# Designing a nanobody against a biotin/lipoyl-binding carrier protein

A lysine sits in a loop between two methionines, a signature of biotin carrier domains. It marks our site on the target, a biotin/lipoyl-binding carrier protein from Saccharopolyspora sp. HNM0983. Every structure and binding effect here comes from computation, and none is measured.

Target sequence: MAEEIRAEMVANVMSVSVTAGDRVGDGDALVLLESMKMEIPVLSEVSGTVAQVGVQAGDVVQEGDLIATVE

Starting nanobody: QVQLVESGGGSVQAGGSLRLSCAASGSTISTYVMAWFRQAPGKGREGVAVIGRVPVYLDAVKGRFTISQDNAKNTLYLQMNSLKPEDTAMYYCAASSKSRGRYTVIPEGQADYWGQGTQVTVSS

The two are predicted to dock like this:
Amino acid sequence: MAEEIRAEMVANVMSVSVTAGDRVGDGDALVLLESMKMEIPVLSEVSGTVAQVGVQAGDVVQEGDLIATVE
Amino acid sequence: QVQLVESGGGSVQAGGSLRLSCAASGSTISTYVMAWFRQAPGKGREGVAVIGRVPVYLDAVKGRFTISQDNAKNTLYLQMNSLKPEDTAMYYCAASSKSRGRYTVIPEGQADYWGQGTQVTVSS
Repeated sequence: MAEEIRAEMVANVMSVSVTAGDRVGDGDALVLLESMKMEIPVLSEVSGTVAQVGVQAGDVVQEGDLIATVE
Repeated sequence: QVQLVESGGGSVQAGGSLRLSCAASGSTISTYVMAWFRQAPGKGREGVAVIGRVPVYLDAVKGRFTISQDNAKNTLYLQMNSLKPEDTAMYYCAASSKSRGRYTVIPEGQADYWGQGTQVTVSS
């Protein structure tokens, strides 16, 4: 069962730290967002393998947009 | 319900340091996403630092300010180094319940509890 990590607010994607197939642990950074003049790391909440990365640097995301899936 | 009381504000010269404290009562701060906001005269209130799972900072203060919390003392801190006149503001402690599902930052309109504020004045 995959865990979907979704954006919690409007933000710019500054960087993406992972690629499909990467192993991640609980608390590992997946992407770095910018919003409200802050740099906001998006962290995995589970250990697993990255199945999908739904964003790239330069994207603007909205609340609810898929950032990544971890299996 | 949590009550928040800030302290540690004051006047300092540019380049100086201050440490703000936010003493909490009524609930443990570990159940909240804790933050510092500030409001300069004639401006809106802006987020300065948030500590959920990791600390997140306003770009203008990154590298100079450090947010921390001591759960045993039920107290949130803001260490402010290399202060600049543009840091002059009323500083507020704020809390948002983790049950809202917001773990990384608090937009101002989503803070559930606020302190009364402590004034920081930085002279050149």

Residues are numbered sequentially along each chain, without an antibody numbering scheme. The target's lysine is K37, met by L58 and D59 in the binder's CDR2 loop. Binder V50, V54, V56, V105 and P107 cover a hydrophobic surface made of target M9, M36, M38, I40 and L43. Binder R53 and K62 form salt bridges with target D26 and E39, respectively. Each mutant is built on the running best, initially this starting design.

1. Problem: What does G101→Y + R102→W + T104→K do in the binder's CDR3 loop? Solution: Predicted affinity decreases. All three original residues only graze target E8. The new tyrosine rests against E8 and the tryptophan against target I5 and E45, while the lysine finds no lasting partner. The added contacts do not explain the decline.

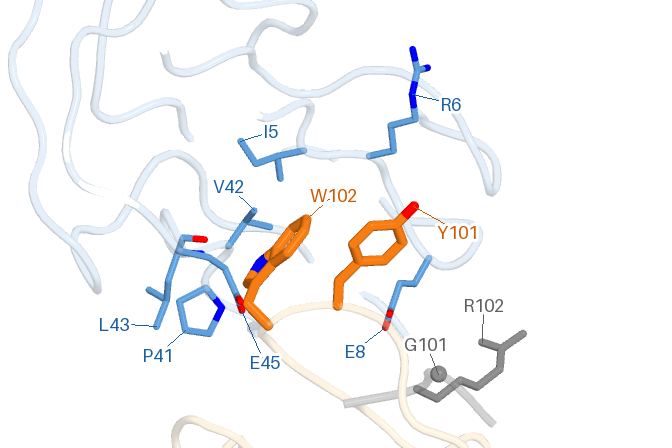
R102→W and G101→Y near target I5, E8 and E45, with the old binder laid onto the new pose; old side chains are gray, new ones orange and target residues blue. Throughout, dashed lines are the polar contacts of just the one model drawn; the text goes by what most predictions agree on, which may be fewer bonds.

2. Problem: How does the binder respond to L58→I + Y103→H + V105→L? Solution: This mutant scores far below the running best. Beforehand, L58 lies against target K37, Y103 brushes target E8, and V105 nestles among target M9, M36 and I40. Afterward, the binder cannot be placed reliably. Side-chain shape may matter at these hydrophobic contacts, but no single replacement can be blamed.

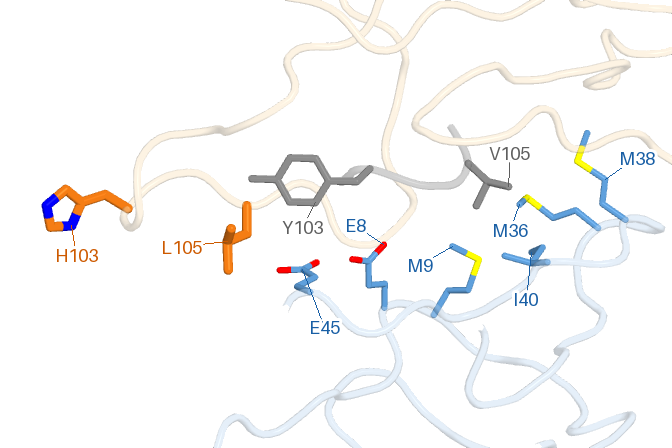
Y103→H and V105→L laid onto the earlier pose, near target E8, M9, M36 and I40.

3. Problem: What comes of K98→S + T104→A + I106→L, all in CDR3? Solution: The combination is predicted to be harmful. Binder K98 and I106 have no stable contact to lose, and T104 only skims target E8. Even so, the mutant's placement becomes uncertain, for reasons the old contacts do not reveal.

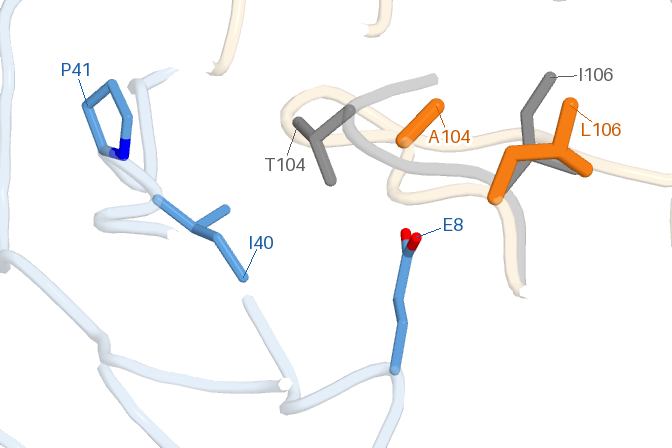
T104→A and I106→L beside target E8, I40 and P41.

4. Problem: Where does R53→K + L58→Y + T104→G leave the design? Solution: Predicted affinity decreases sharply, and no convincing complex emerges. Binder R53 normally pairs with target D26 and leans on target L43. Lysine keeps the charge but lacks arginine's broad hydrogen-bonding head, tyrosine adds bulk beside target K37, and glycine can loosen CDR3. Any of these could contribute.

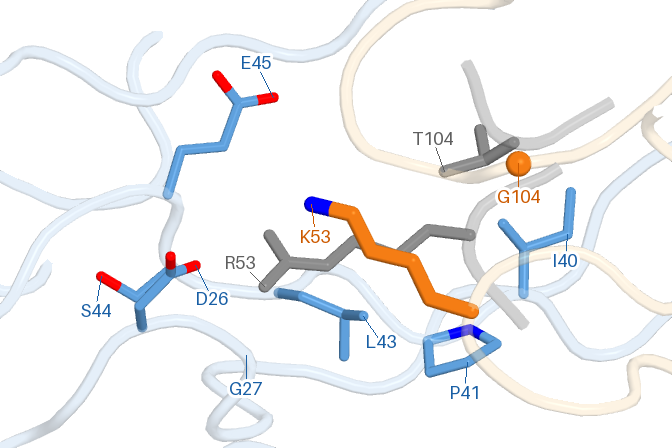
R53→K and T104→G with target D26, I40, P41 and L43.

5. Problem: What does L58→F do alone? Solution: It is predicted to be very harmful. The binder's leucine sits against target K37, whose long hydrocarbon stem makes a reasonable hydrophobic partner. With phenylalanine, no dependable binding arrangement appears. Since both side chains are hydrophobic, the ring's size or flat shape is the likely difficulty.

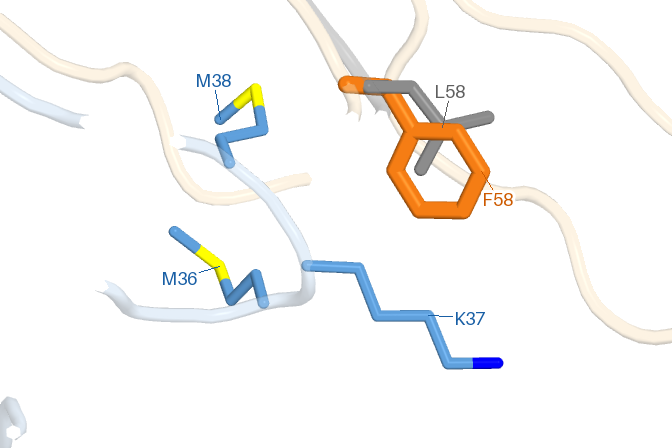
L58→F beside target M36, K37 and M38.

6. Problem: How does the extra carbon of V105→I affect the fit? Solution: The mutant scores below the running best. Isoleucine touches the same target residues as valine: M9, M36 and I40. Elsewhere, binder R102 gains a hydrogen bond to the backbone of target L43, while binder V50 loses contact with target M38. The larger side chain may nudge the binder out of position.

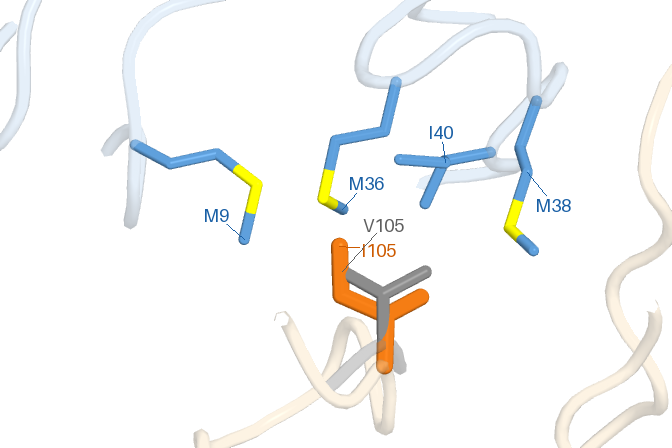
V105→I among target M9, M36, M38 and I40.

7. Problem: What happens with R53→K + Y57→H + D59→Y in CDR2? Solution: Predicted affinity decreases, leaving the binder's position unresolved. The replacements affect the salt bridge to target D26, a light touch along target K37 to E39, and the residue whose backbone hydrogen-bonds to that of target K37. Their effects cannot be separated.

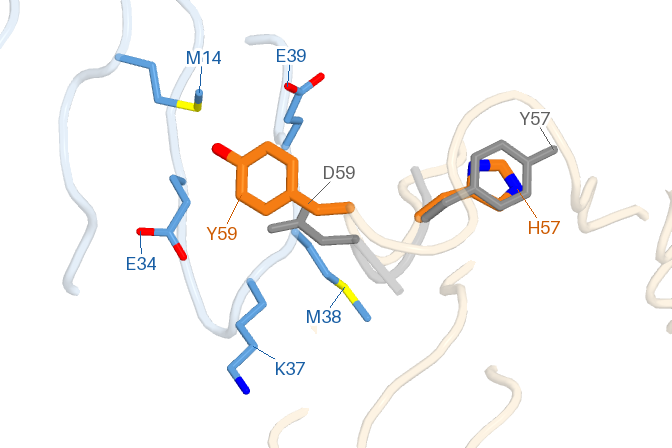
D59→Y and Y57→H near target K37, M38 and E39.

8. Problem: What is the effect of reversing a charge with R102→D? Solution: This mutant falls far below the running best. The binder's arginine makes only glancing contact with target E8, yet aspartate leaves no trustworthy model of the complex. Repulsion is a plausible cause, since target E8 and E63 make this neighborhood acidic.

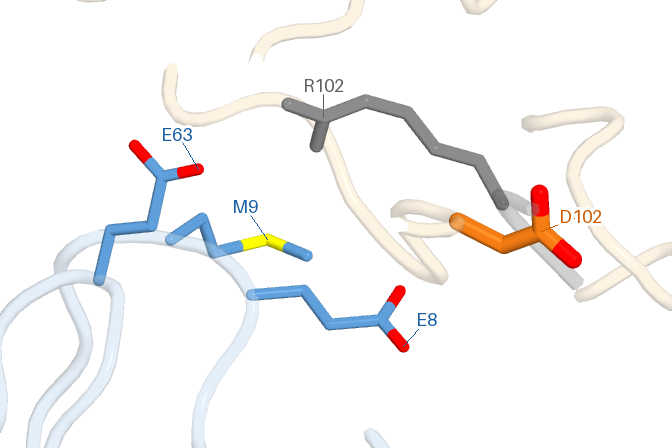
R102→D with target E8, M9 and E63.

9. Problem: How does D59→N + T104→Y + I106→L fare? Solution: Predicted affinity increases, and all three replacements enter the running best. Binder N59 keeps the backbone-to-backbone hydrogen bond with target K37, adds a bond to that backbone and settles against the lysine. It also removes a negative charge near target E39. Binder Y104 skims target E8, I40, P41, L43 and E45, L106 has no regular partner, and V50 parts from target M38. The asparagine offers the clearest explanation, although it is not tested alone.

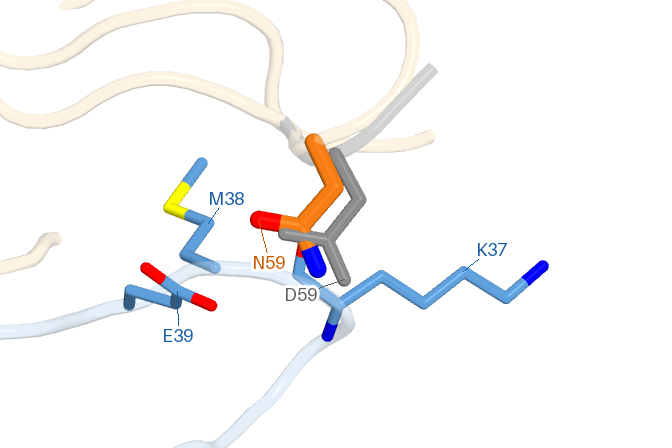
D59→N beside target K37, M38 and E39.

10. Problem: What follows from R53→H + R102→L + V105→I? Solution: The set is predicted to be harmful. In the running best, binder R53 forms a salt bridge with target D26, and R102 now pairs with target E8 and E45. Histidine and leucine retain only faint contacts. Binder I105 additionally reaches target S35 and M38, and other contacts shift, but the gains apparently cannot offset the lost charge pairs.

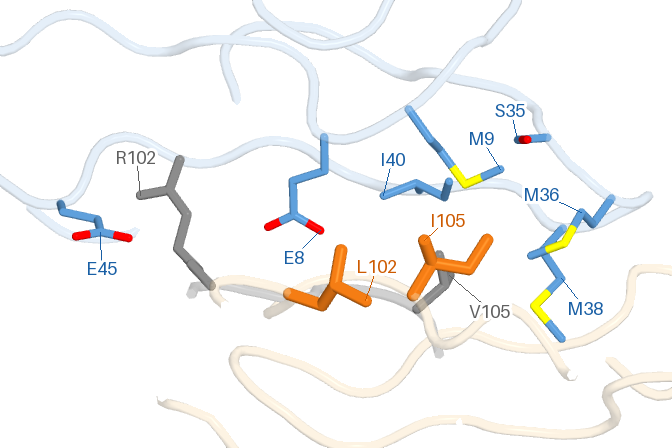
V105→I and R102→L near target E8, M9, M36, M38 and E45.

11. Problem: How does CDR2 respond to V56→H + Y57→D + N59→Y? Solution: Predicted affinity decreases steeply, with no credible placement on the target. Histidine puts a polar ring where valine meets target M38 and I40, aspartate brings negative charge near target E39, and tyrosine replaces the asparagine bonded to target K37. Each is a possible cause.

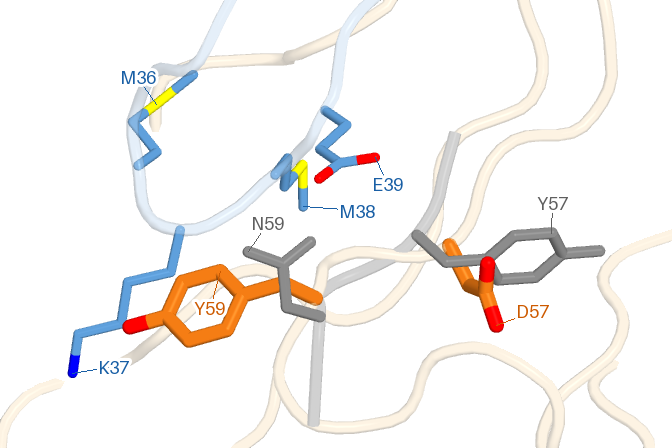
N59→Y and Y57→D laid onto the earlier pose, beside target K37, M38 and E39.

12. Problem: What about L58→W? Solution: The mutant scores far below the running best. Leucine's contact with target K37 gives way to a complex too uncertain to interpret. As with phenylalanine, an aromatic side chain seems to be the wrong shape here.

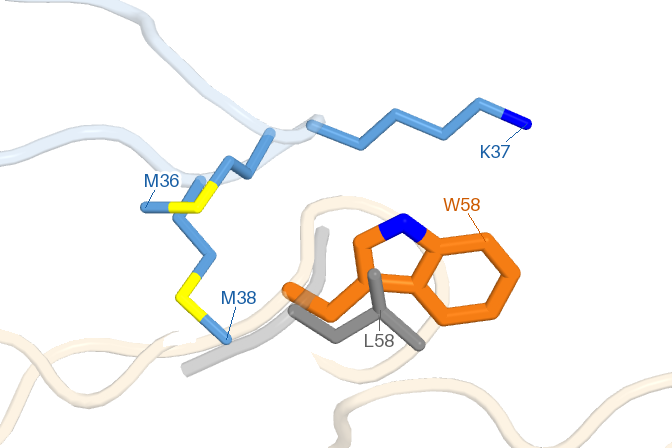
L58→W next to target M36, K37 and M38.

13. Problem: What does Y57→F + R102→Y + P107→I change? Solution: The trio is predicted to be helpful and is carried forward. Binder F57 keeps the light touch on target K37 to E39. Y102 trades arginine's salt bridges for a backbone hydrogen bond to target E8. I107 rests on target M9 where proline met target M36, and binder V105 also leaves M36. A better-seated CDR3 might outweigh these losses, but the credit belongs to the group.

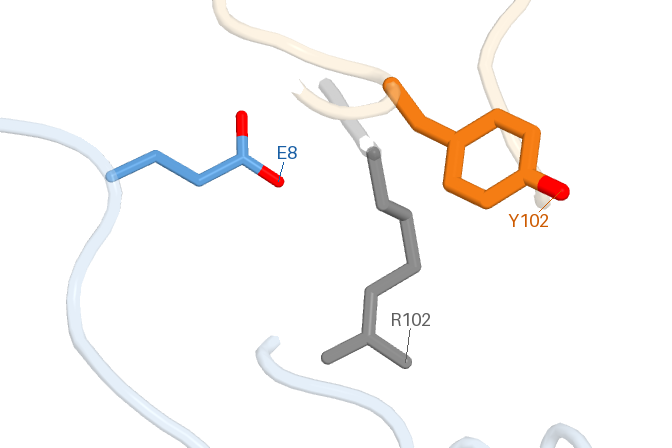
R102→Y beside target E8, with the old binder laid onto the new pose.

14. Problem: What does T31→N do in CDR1? Solution: It is predicted to be harmless, scoring about level with the running best, which keeps T31. Neither side chain holds a contact with the target, which probably explains the indifference.

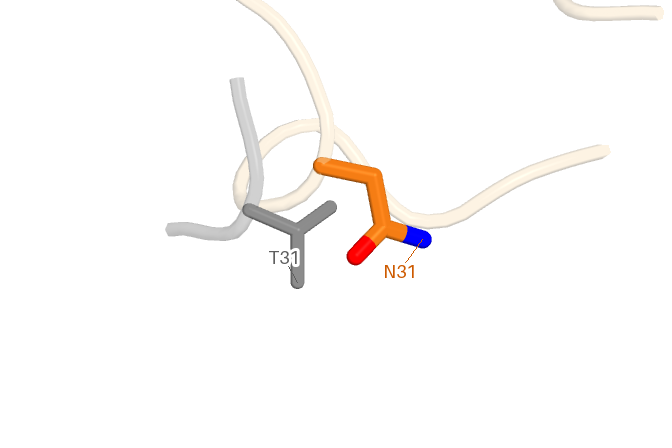
T31→N, with no target residue close enough to draw.

15. Problem: How does K98→S behave by itself? Solution: It scores above the running best and is kept. Neither lysine nor serine engages the target directly, but binder Y102 now lies against target E45 and hydrogen-bonds to it. The benefit may therefore come through the shape of CDR3. The same replacement appears in the lower-scoring mutant 3, so its companions or background probably matter.

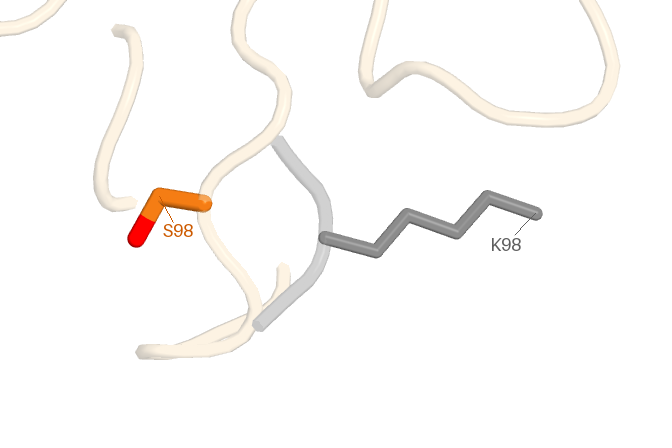
K98→S, with the old binder laid onto the new pose and no target residue near enough to show.

16. Problem: What happens when L58→I is made alone? Solution: Predicted affinity decreases greatly. Isoleucine scarcely reaches target K37, binder V56 loses target I40, and binder R53 loses a salt bridge it has by now formed with target E45. The two side chains are isomers, so the position of the branch appears to matter as well as size.

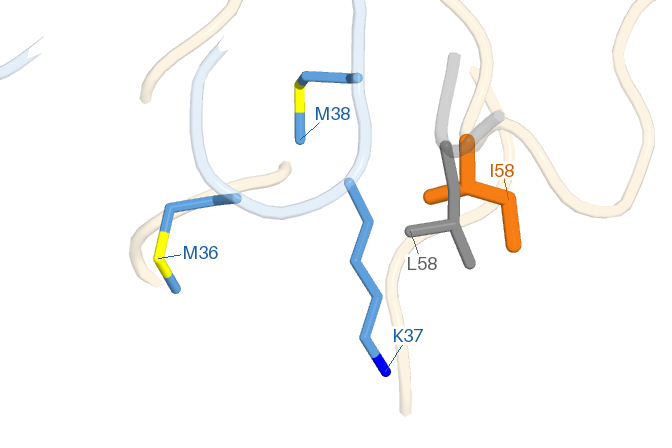
L58→I alongside target M36, K37 and M38.

The overall best is mutant 15, carrying Y57→F + D59→N + K98→S + R102→Y + T104→Y + I106→L + P107→I. It scores far above the starting design, and its interface is predicted with moderate confidence.

Final nanobody: QVQLVESGGGSVQAGGSLRLSCAASGSTISTYVMAWFRQAPGKGREGVAVIGRVPVFLNAVKGRFTISQDNAKNTLYLQMNSLKPEDTAMYYCAASSSSRGYYYVLIEGQADYWGQGTQVTVSS

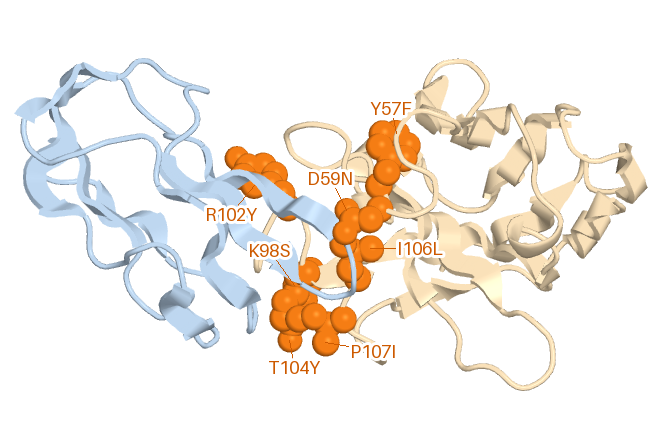
The whole final complex, with the target pale blue, the binder pale orange and side chains that differ from the start as orange spheres.

What does this target want from a binder? Around target K37, the predictions favor leucine at binder position 58 and a neutral hydrogen-bonding asparagine at 59. They favor aliphatic side chains over the hydrophobic surface: binder V54 on target P41 and L43, V56 on target M38 and I40, L106 on target M36 and M38, and I107 on target M9.

The target's acids are met by positive charges and hydrogen bonds. In the final model, binder R53 pairs with target D26 and E45, K62 with target E39, and R100 with target E63. Binder Y102, Y103 and Y104 make backbone hydrogen bonds to target E8, with binder S98 apparently helping indirectly.

The predictions argue most clearly against phenylalanine, tryptophan or isoleucine at binder position 58 and aspartate at 102, and less strongly against isoleucine at 105. They also favor leaving binder R53 and V56 alone, although that evidence comes only from combined replacements.